Shaping an antibody against a MarR family regulator

A histidine ring, sitting on a helix beside a phenylalanine, is the landmark of this site. The target is a MarR family winged helix-turn-helix transcriptional regulator from Ferrimonas, and the binder is an antibody Fv. All structures and effects on binding here are computed predictions, and none has been measured.

Target sequence: MELLRLEKLAQTAKHFDLELNINQLWAFIMVCRNEGISSSELMQQTGLTKATASRALRLLADKVDPHRDGYHMIELRHDPKDYRVRRAYLTTKGLEVRSALEQAMQ

Starting antibody: VH: EVQLVESGGGLVQPGGSLRLSCAASGFTVDESALVWVRQAPGKGLEWVAFILGINDLIYYADTMKGRFTISRDNSKNTLYLQMNSLRAEDTAVYYCTRVSFSRQTADVWGQGTLVTVSS VL: DIQMTQSPSSLSASVGDRVTITCSASSSVDSVYWYQQKPGKSPKPWIYRTSNLESGVPSRFSGSGSGTDFTLTISSLQPEDFATYYCQHKYDFRSTFGQGTKVEIK

Predicted complex (target, then binder):
Amino acid sequence: MELLRLEKLAQTAKHFDLELNINQLWAFIMVCRNEGISSSELMQQTGLTKATASRALRLLADKVDPHRDGYHMIELRHDPKDYRVRRAYLTTKGLEVRSALEQAMQ
Amino acid sequence: EVQLVESGGGLVQPGGSLRLSCAASGFTVDESALVWVRQAPGKGLEWVAFILGINDLIYYADTMKGRFTISRDNSKNTLYLQMNSLRAEDTAVYYCTRVSFSRQTADVWGQGTLVTVSS
Amino acid sequence: DIQMTQSPSSLSASVGDRVTITCSASSSVDSVYWYQQKPGKSPKPWIYRTSNLESGVPSRFSGSGSGTDFTLTISSLQPEDFATYYCQHKYDFRSTFGQGTKVEIK
């Protein structure tokens, strides 16, 4: 039964055209569990390197680089108390992906 | 070719029931996000119900909740809307649509089927 | 629930005019979607995620906005642009349409 839920999860991600590696999926899940998480908090809680965390967040956001779109699943906002800190929040699409993945695990 | 075709509309008495069908071709309902949208004559668009075909995540508009049921039959590649306790304000053209996962827009629309609720 | 209010409800303009349609959300949203509907026809997706034109949409169309206020602009109105335009907000696969703006050619 548990393997059927994992298969359903993978199928659901495929329908969103997600080609996430494990670290990128983990980063997305951490944003789902803790909206407003910073890059440094993500690194602390996952052990991801700065480069890996930054790349994962960019892939999940609106742009990977100036020429390539990300998945539009998160939005990076400046912290109002420290402009140098950016925090990750779910977009409308990000919430839809979260809800679809959570349903797959039922 | 990707297509949606609605059927099952017609004239029904207030308090009555009707089941709409939406046959899909060129893609499968079990791999799709599908929505019913309605439009009363001379009025705007109104979202009605949603089903995610892969895992049956389902949502309804509050005004239809408890009266309408969305469902699918994968073997017939068909989406359904069961409408019960119909009221005059349910009179509308009902469209089925497919929503793109990447763009989140309704990229495929059927031609619509008219439901008229009148004494 | 977030309500979407379009303005104006209808307008008449001449070929070549610049036309602006507004869409106001009752509270902040991350993006809106626009549809075009011609009489007797099903709606067509027109603009996605606020500012991105769907395939085949003429470049005279543009979308912009953020927070609660969004616009669709036609830089030089053409006869084929006669239609009703709807904005849409999405939330977790649910959505709300604006009331529509009917554009008529003088």

Antibody residues are marked HC (heavy chain) or LC (light chain) and numbered sequentially along each chain. Unmarked residues belong to the target. Each mutant is compared with the baseline, the best design up to that point.

Q: HC F101, in CDR-H3, rests against target H15 and F16. What does HC F101L do?

A: Predicted binding is stronger, and this becomes the baseline. Leucine keeps both partners, while the HC S102 backbone gains a hydrogen bond to K93 and HC Q104 gains one to T92. A smaller hydrophobic side chain may let the loop settle more closely.

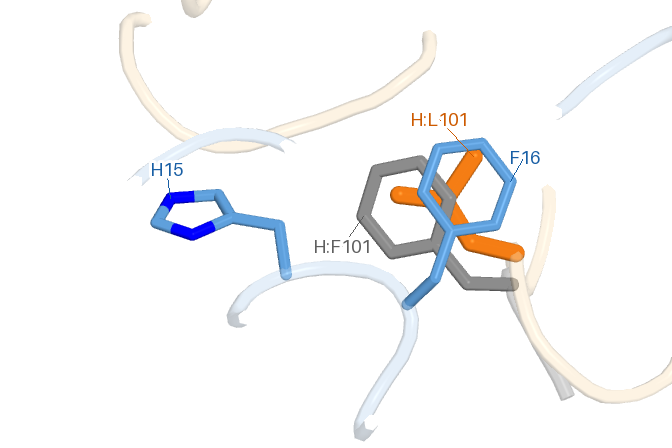
HC F101L beside H15 and F16, with the old side chain gray, the new one orange and target residues blue. The close-ups each come from a single predicted structure, whose polar contacts are dashed; the discussion ignores those that don't recur across predictions.

Q: HC N55, in CDR-H2, touches K8 and Q103 and hydrogen-bonds to Q103 and the A100 backbone. How does HC N55Q fare?

A: Computed binding goes down sharply, and the antibody has no reliable placement. Glutamine keeps the amide but holds it farther out, which may not suit the loop as it stands.

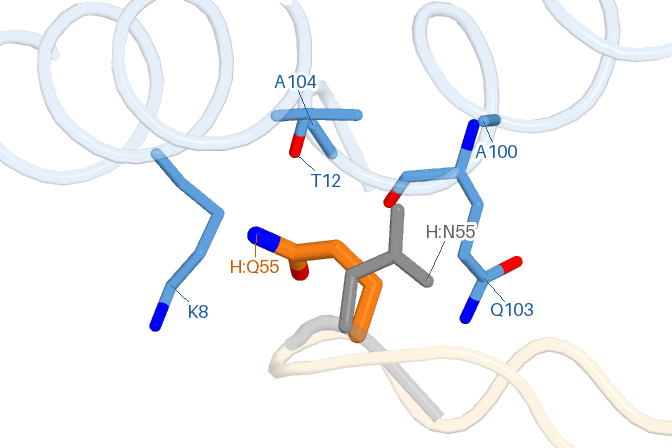
HC N55Q laid onto the earlier pose, near K8, T12, A100 and Q103.

Q: HC L101 meets H15 and F16, while LC D92, in CDR-L3, touches L95 and hydrogen-bonds to S99. What about HC L101R + LC D92G?

A: The pair is predicted to be very damaging, leaving the complex uncertain. Arginine brings charge to a hydrophobic contact and glycine removes a bonding side chain, so either could be responsible.

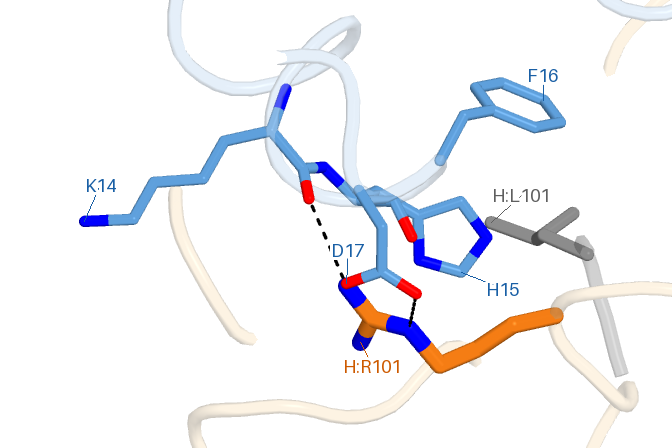
HC L101R with target K14, H15, F16 and D17.

Q: HC E31, in CDR-H1, leans on H15. LC F93, in CDR-L3, contacts F16, E96 and A100, its backbone bonding to E96. What follows from HC E31V + LC F93L?

A: Predicted binding is much weaker, with no dependable arrangement. Both side chains shrink and may fall short of their partners, but their effects cannot be separated here.

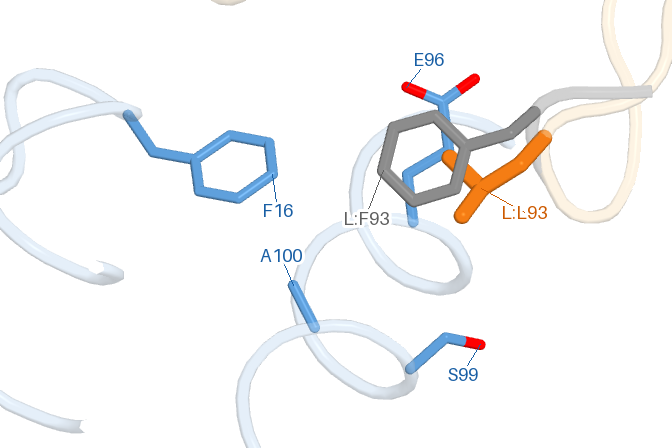
LC F93L with target F16, E96, S99 and A100.

Q: HC S102 hydrogen-bonds to K93 through its backbone. What happens with HC S102Y?

A: The modelled interface deteriorates. Tyrosine only grazes D69 and K93, and the hydrogen bond is gone. The bulky ring probably shifts the backbone without finding a useful surface of its own.

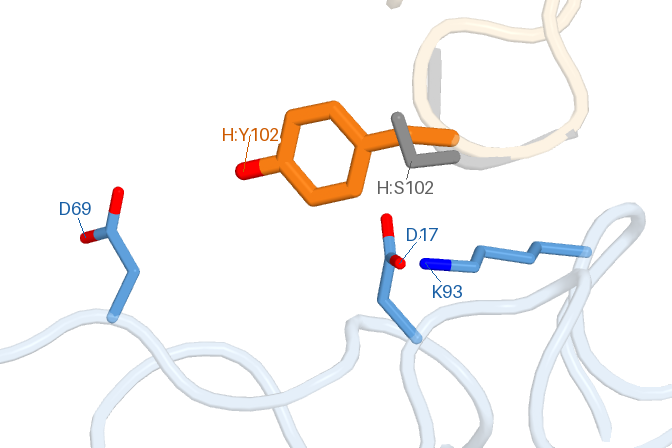
HC S102Y with target D17, D69 and K93.

Q: HC L52, in CDR-H2, lies against A100, and LC Y91, in CDR-L3, against L95. What is the effect of HC L52F + LC Y91R?

A: Computed binding goes down. The phenylalanine meets T12 and H15 instead, and the arginine merely brushes T92 and E96. HC S102 picks up F16 and D17, but HC I54 loses its backbone bond to K8 and HC L57 leaves S99. The rearranged contacts apparently do not repay those lost.

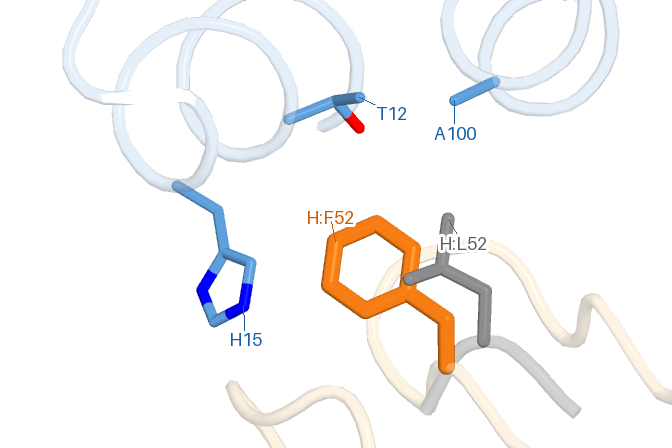
HC L52F with target T12, H15 and A100.

Q: LC D30, in CDR-L1, touches T92 and hydrogen-bonds to its backbone. How does LC D30Y turn out?

A: It is predicted to be severely damaging, and no trustworthy complex emerges. T92 lies at the start of a helix, where exposed backbone NH groups often welcome a carboxylate. Tyrosine probably cannot fill that role.

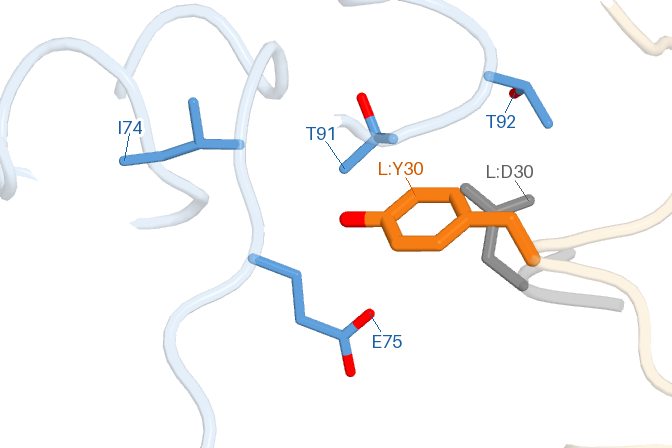
LC D30Y laid onto the earlier pose, near I74, E75, T91 and T92.

Q: HC V99, in CDR-H3, has no lasting target contact, and LC D30 engages T92. What does HC V99Y + LC D30E bring?

A: The modelled interface improves, and both replacements enter the baseline. Tyrosine reaches E96, lying against it and forming a hydrogen bond. Glutamate bonds to both the backbone and side chain of T92 and also touches T91. Extra reach plausibly helps at both positions, though neither is tested alone.

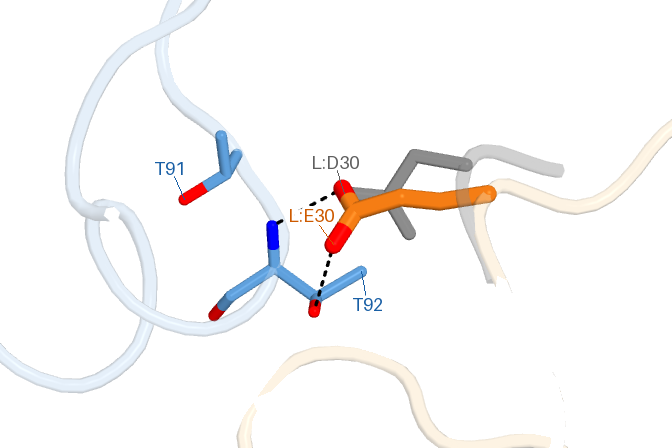
LC D30E with target T91 and T92.

Q: HC E31 rests on H15, and HC N55 bonds to A100 and Q103 while touching A104. What comes of HC E31Y + HC N55S?

A: Computed binding falls steeply, and the antibody's position is unresolved. Serine may be too short to replace the amide, or tyrosine may be a poor substitute for the acid beside H15.

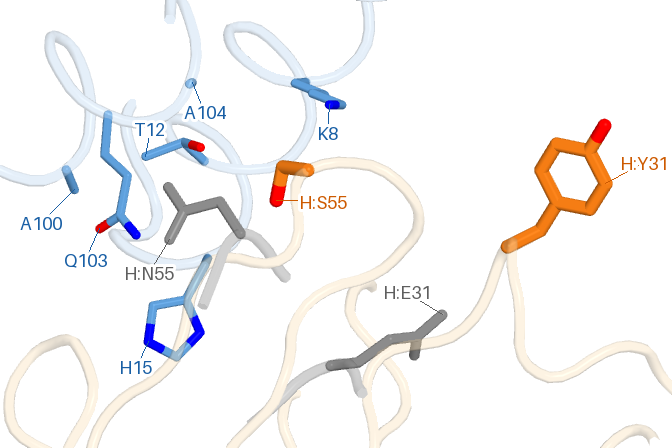
HC E31Y + HC N55S with target H15, A100, Q103 and their neighbours.

Q: HC Y99 bonds to E96, and HC L101 covers H15 and F16. Where does HC Y99E + HC L101F lead?

A: Predicted binding is weaker. The restored phenylalanine still meets H15 and F16, but the glutamate finds no stable partner and may be repelled by E96. Leucine has already outperformed phenylalanine at HC 101, so both replacements could contribute.

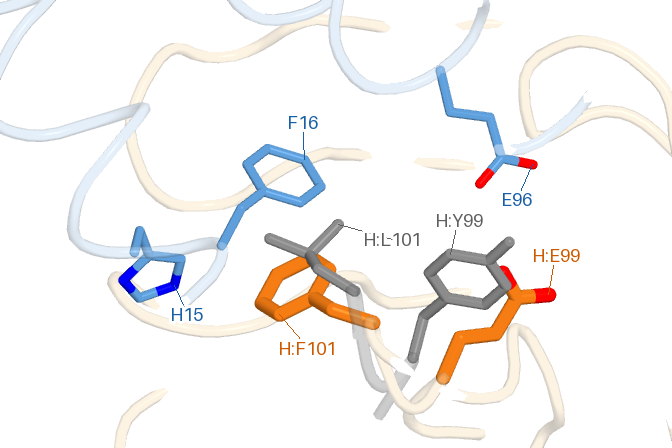
HC Y99E + HC L101F with target H15, F16 and E96.

Q: HC D56, in CDR-H2, only skims Q103, while LC E30 holds T91 and T92. How does HC D56L + LC E30D compare?

A: This mutant is predicted to be damaging. Leucine makes no more of Q103, and aspartate keeps the T92 bonds but misses T91. LC R49 gains a bond to H72, while the bonds from HC I54 to K8 and HC Q104 to T92 disappear. The shorter acid may shift the antibody, although the leucine could also matter.

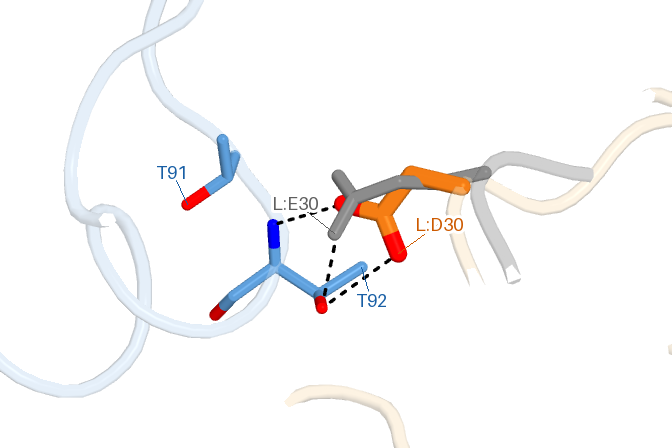
LC E30D with target T91 and T92.

Q: HC Y99 lies against the acidic E96 and hydrogen-bonds to it. What does HC Y99K do?

A: The modelled interface deteriorates badly, with no credible docking. Lysine could in principle pair with E96, but opposite charge is evidently not enough. It may be costly to bury here, and it lacks tyrosine's rigid shape.

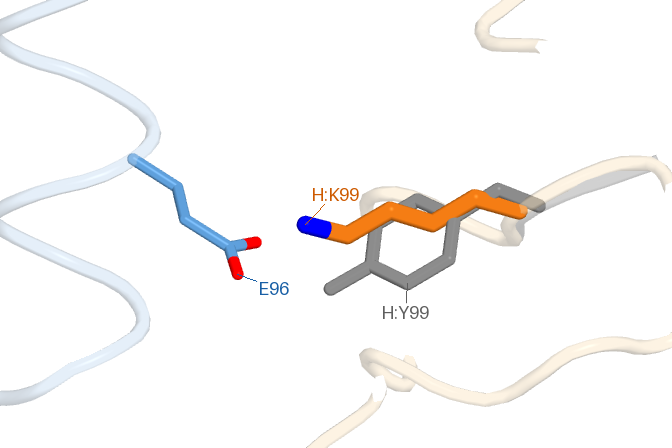
HC Y99K laid onto the earlier pose, near E96.

Q: LC E30 touches T91 and bonds to T92. What is the result of LC E30L?

A: Predicted binding is far weaker, and the complex cannot be placed with confidence. Leucine offers bulk but no side-chain hydrogen bonds, which suggests that polar bonding is what counts at T92.

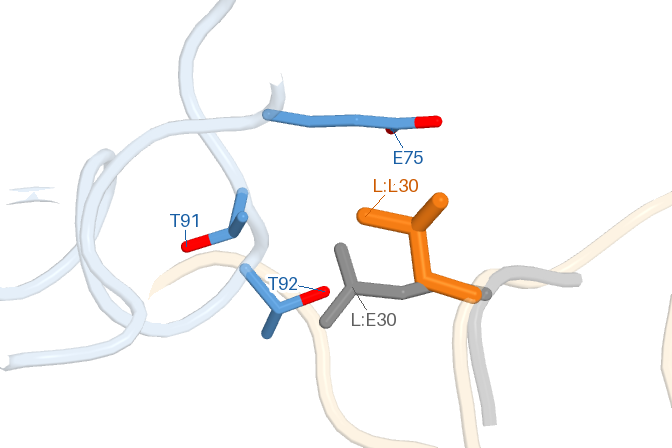
LC E30L with target E75, T91 and T92.

Q: HC E31 sits against H15. What does HC E31V do on its own?

A: Computed binding drops a long way. Valine has no consistent target contact, and HC I54 loses both H15 and its backbone bond to K8. Glutamate may help position the heavy chain on this helix. This replacement could by itself explain the earlier result with LC F93L.

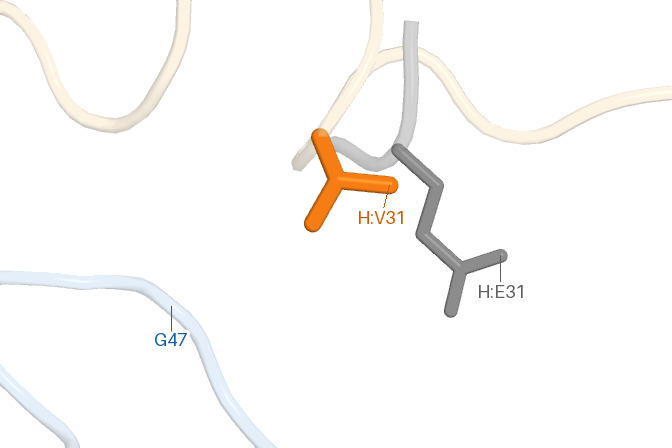
HC E31V with the old binder laid onto the new pose, and target G47.

Q: LC D92 touches L95 and bonds to S99, while LC F93 rests on E96 and bonds to it through the backbone. How does LC D92I + LC F93L fare?

A: The combination is predicted to be highly damaging and yields no convincing complex. Isoleucine's side chain cannot bond to S99, and leucine gives up the aromatic face. Either loss might loosen CDR-L3.

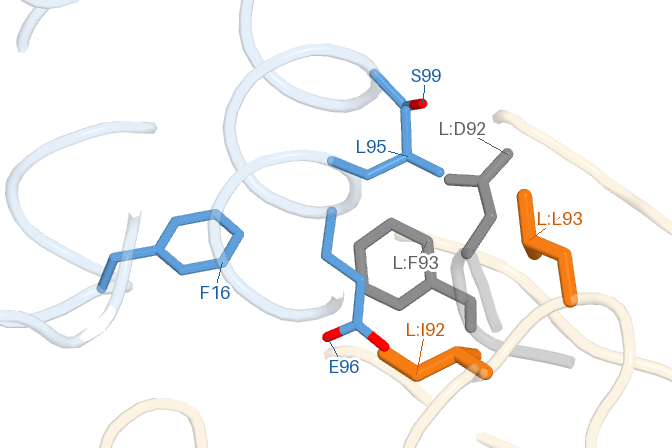
LC D92I + LC F93L laid onto the earlier pose, near F16, L95, E96 and S99.

Q: HC N55 bonds to A100 and Q103, and LC Y91 leans on L95. What happens with HC N55F + LC Y91V?

A: Predicted binding is much weaker, and the docking is uncertain. Phenylalanine puts a nonpolar ring where an amide was, and valine may not reach L95. The cost cannot be assigned to one of them.

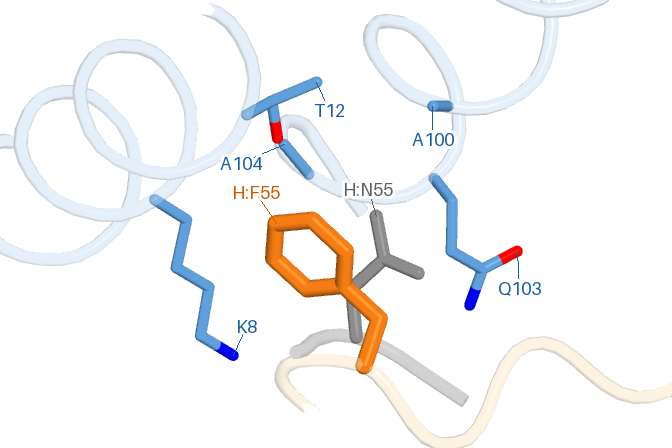
HC N55F with target K8, T12, A100, Q103 and A104.

Q: LC E30 spans T91 and T92, bonding to the latter. What about LC E30T?

A: Computed binding goes down heavily, with no settled placement. Threonine can form hydrogen bonds, but it is short and neutral. Together with tyrosine and leucine, it suggests that this position needs a carboxylate.

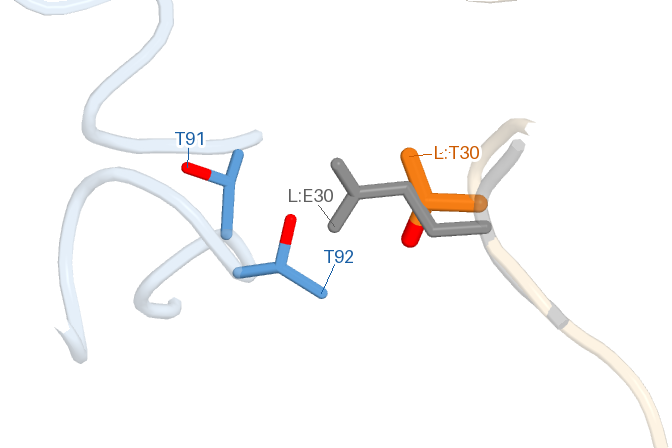
LC E30T laid onto the earlier pose, near T91 and T92.

Q: HC I54, in CDR-H2, touches Q11 and H15 and bonds to K8 through its backbone. HC N55 bonds to A100 and Q103, and LC D92 to S99. What does HC I54W + HC N55Q + LC D92N do?

A: The mutant is predicted to be advantageous, and all three replacements are kept. Tryptophan retains the K8 bond, lies on T12 and H15, and hydrogen-bonds to T12. Glutamine bridges T12 and the A100 backbone, while asparagine preserves the L95 and S99 contacts. HC N55Q alone was very damaging in an earlier baseline, so its fit seems to depend on context, perhaps the adjacent tryptophan. No single replacement can claim the gain.

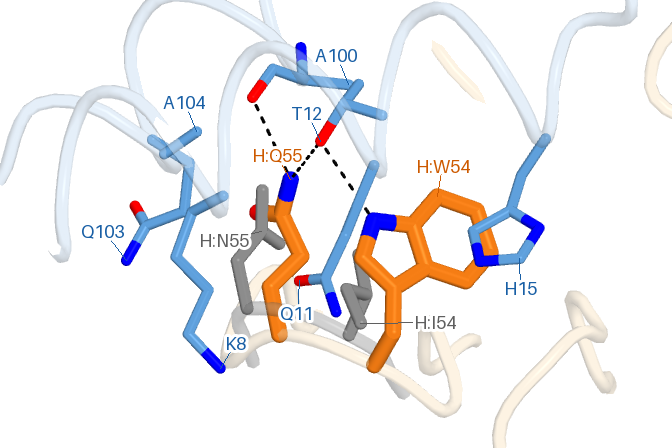
HC I54W + HC N55Q with target K8, T12, H15, A100, Q103 and their neighbours.

This last mutant is the best design overall, with a confidently modelled interface and far stronger predicted binding than the start. It carries HC I54W + HC N55Q + HC V99Y + HC F101L and LC D30E + LC D92N.

Final antibody: VH: EVQLVESGGGLVQPGGSLRLSCAASGFTVDESALVWVRQAPGKGLEWVAFILGWQDLIYYADTMKGRFTISRDNSKNTLYLQMNSLRAEDTAVYYCTRYSLSRQTADVWGQGTLVTVSS VL: DIQMTQSPSSLSASVGDRVTITCSASSSVESVYWYQQKPGKSPKPWIYRTSNLESGVPSRFSGSGSGTDFTLTISSLQPEDFATYYCQHKYNFRSTFGQGTKVEIK

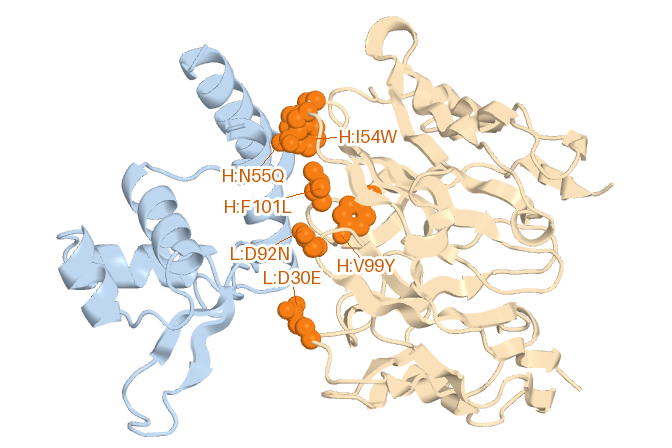
The whole final complex, with the target pale blue, the antibody pale orange and side chains that differ from the start as orange spheres.

What does this target want from a binder? Around H15 and F16, the predictions favor leucine over phenylalanine at HC 101, with glutamate retained at HC 31. Tryptophan at HC 54 and glutamine at HC 55, supported only in combination, connect T12 and H15 with A100 and Q103.

At T92, the predictions favor an acid at LC 30, with glutamate in the best design. Along the rest of that helix, they favor tyrosine at HC 99 for E96 and a hydrogen-bonding aspartate or asparagine at LC 92 for S99. HC Q104 adds bonds to T92 and E96. The aromatic LC Y91 and LC F93 cover L95, E96 and F16, though they are only ever replaced alongside other residues.

The clearest things to avoid, by these predictions, are tyrosine, leucine or threonine at LC 30, lysine at HC 99, valine at HC 31, tyrosine at HC 102, and glutamine at HC 55 without its accompanying replacements.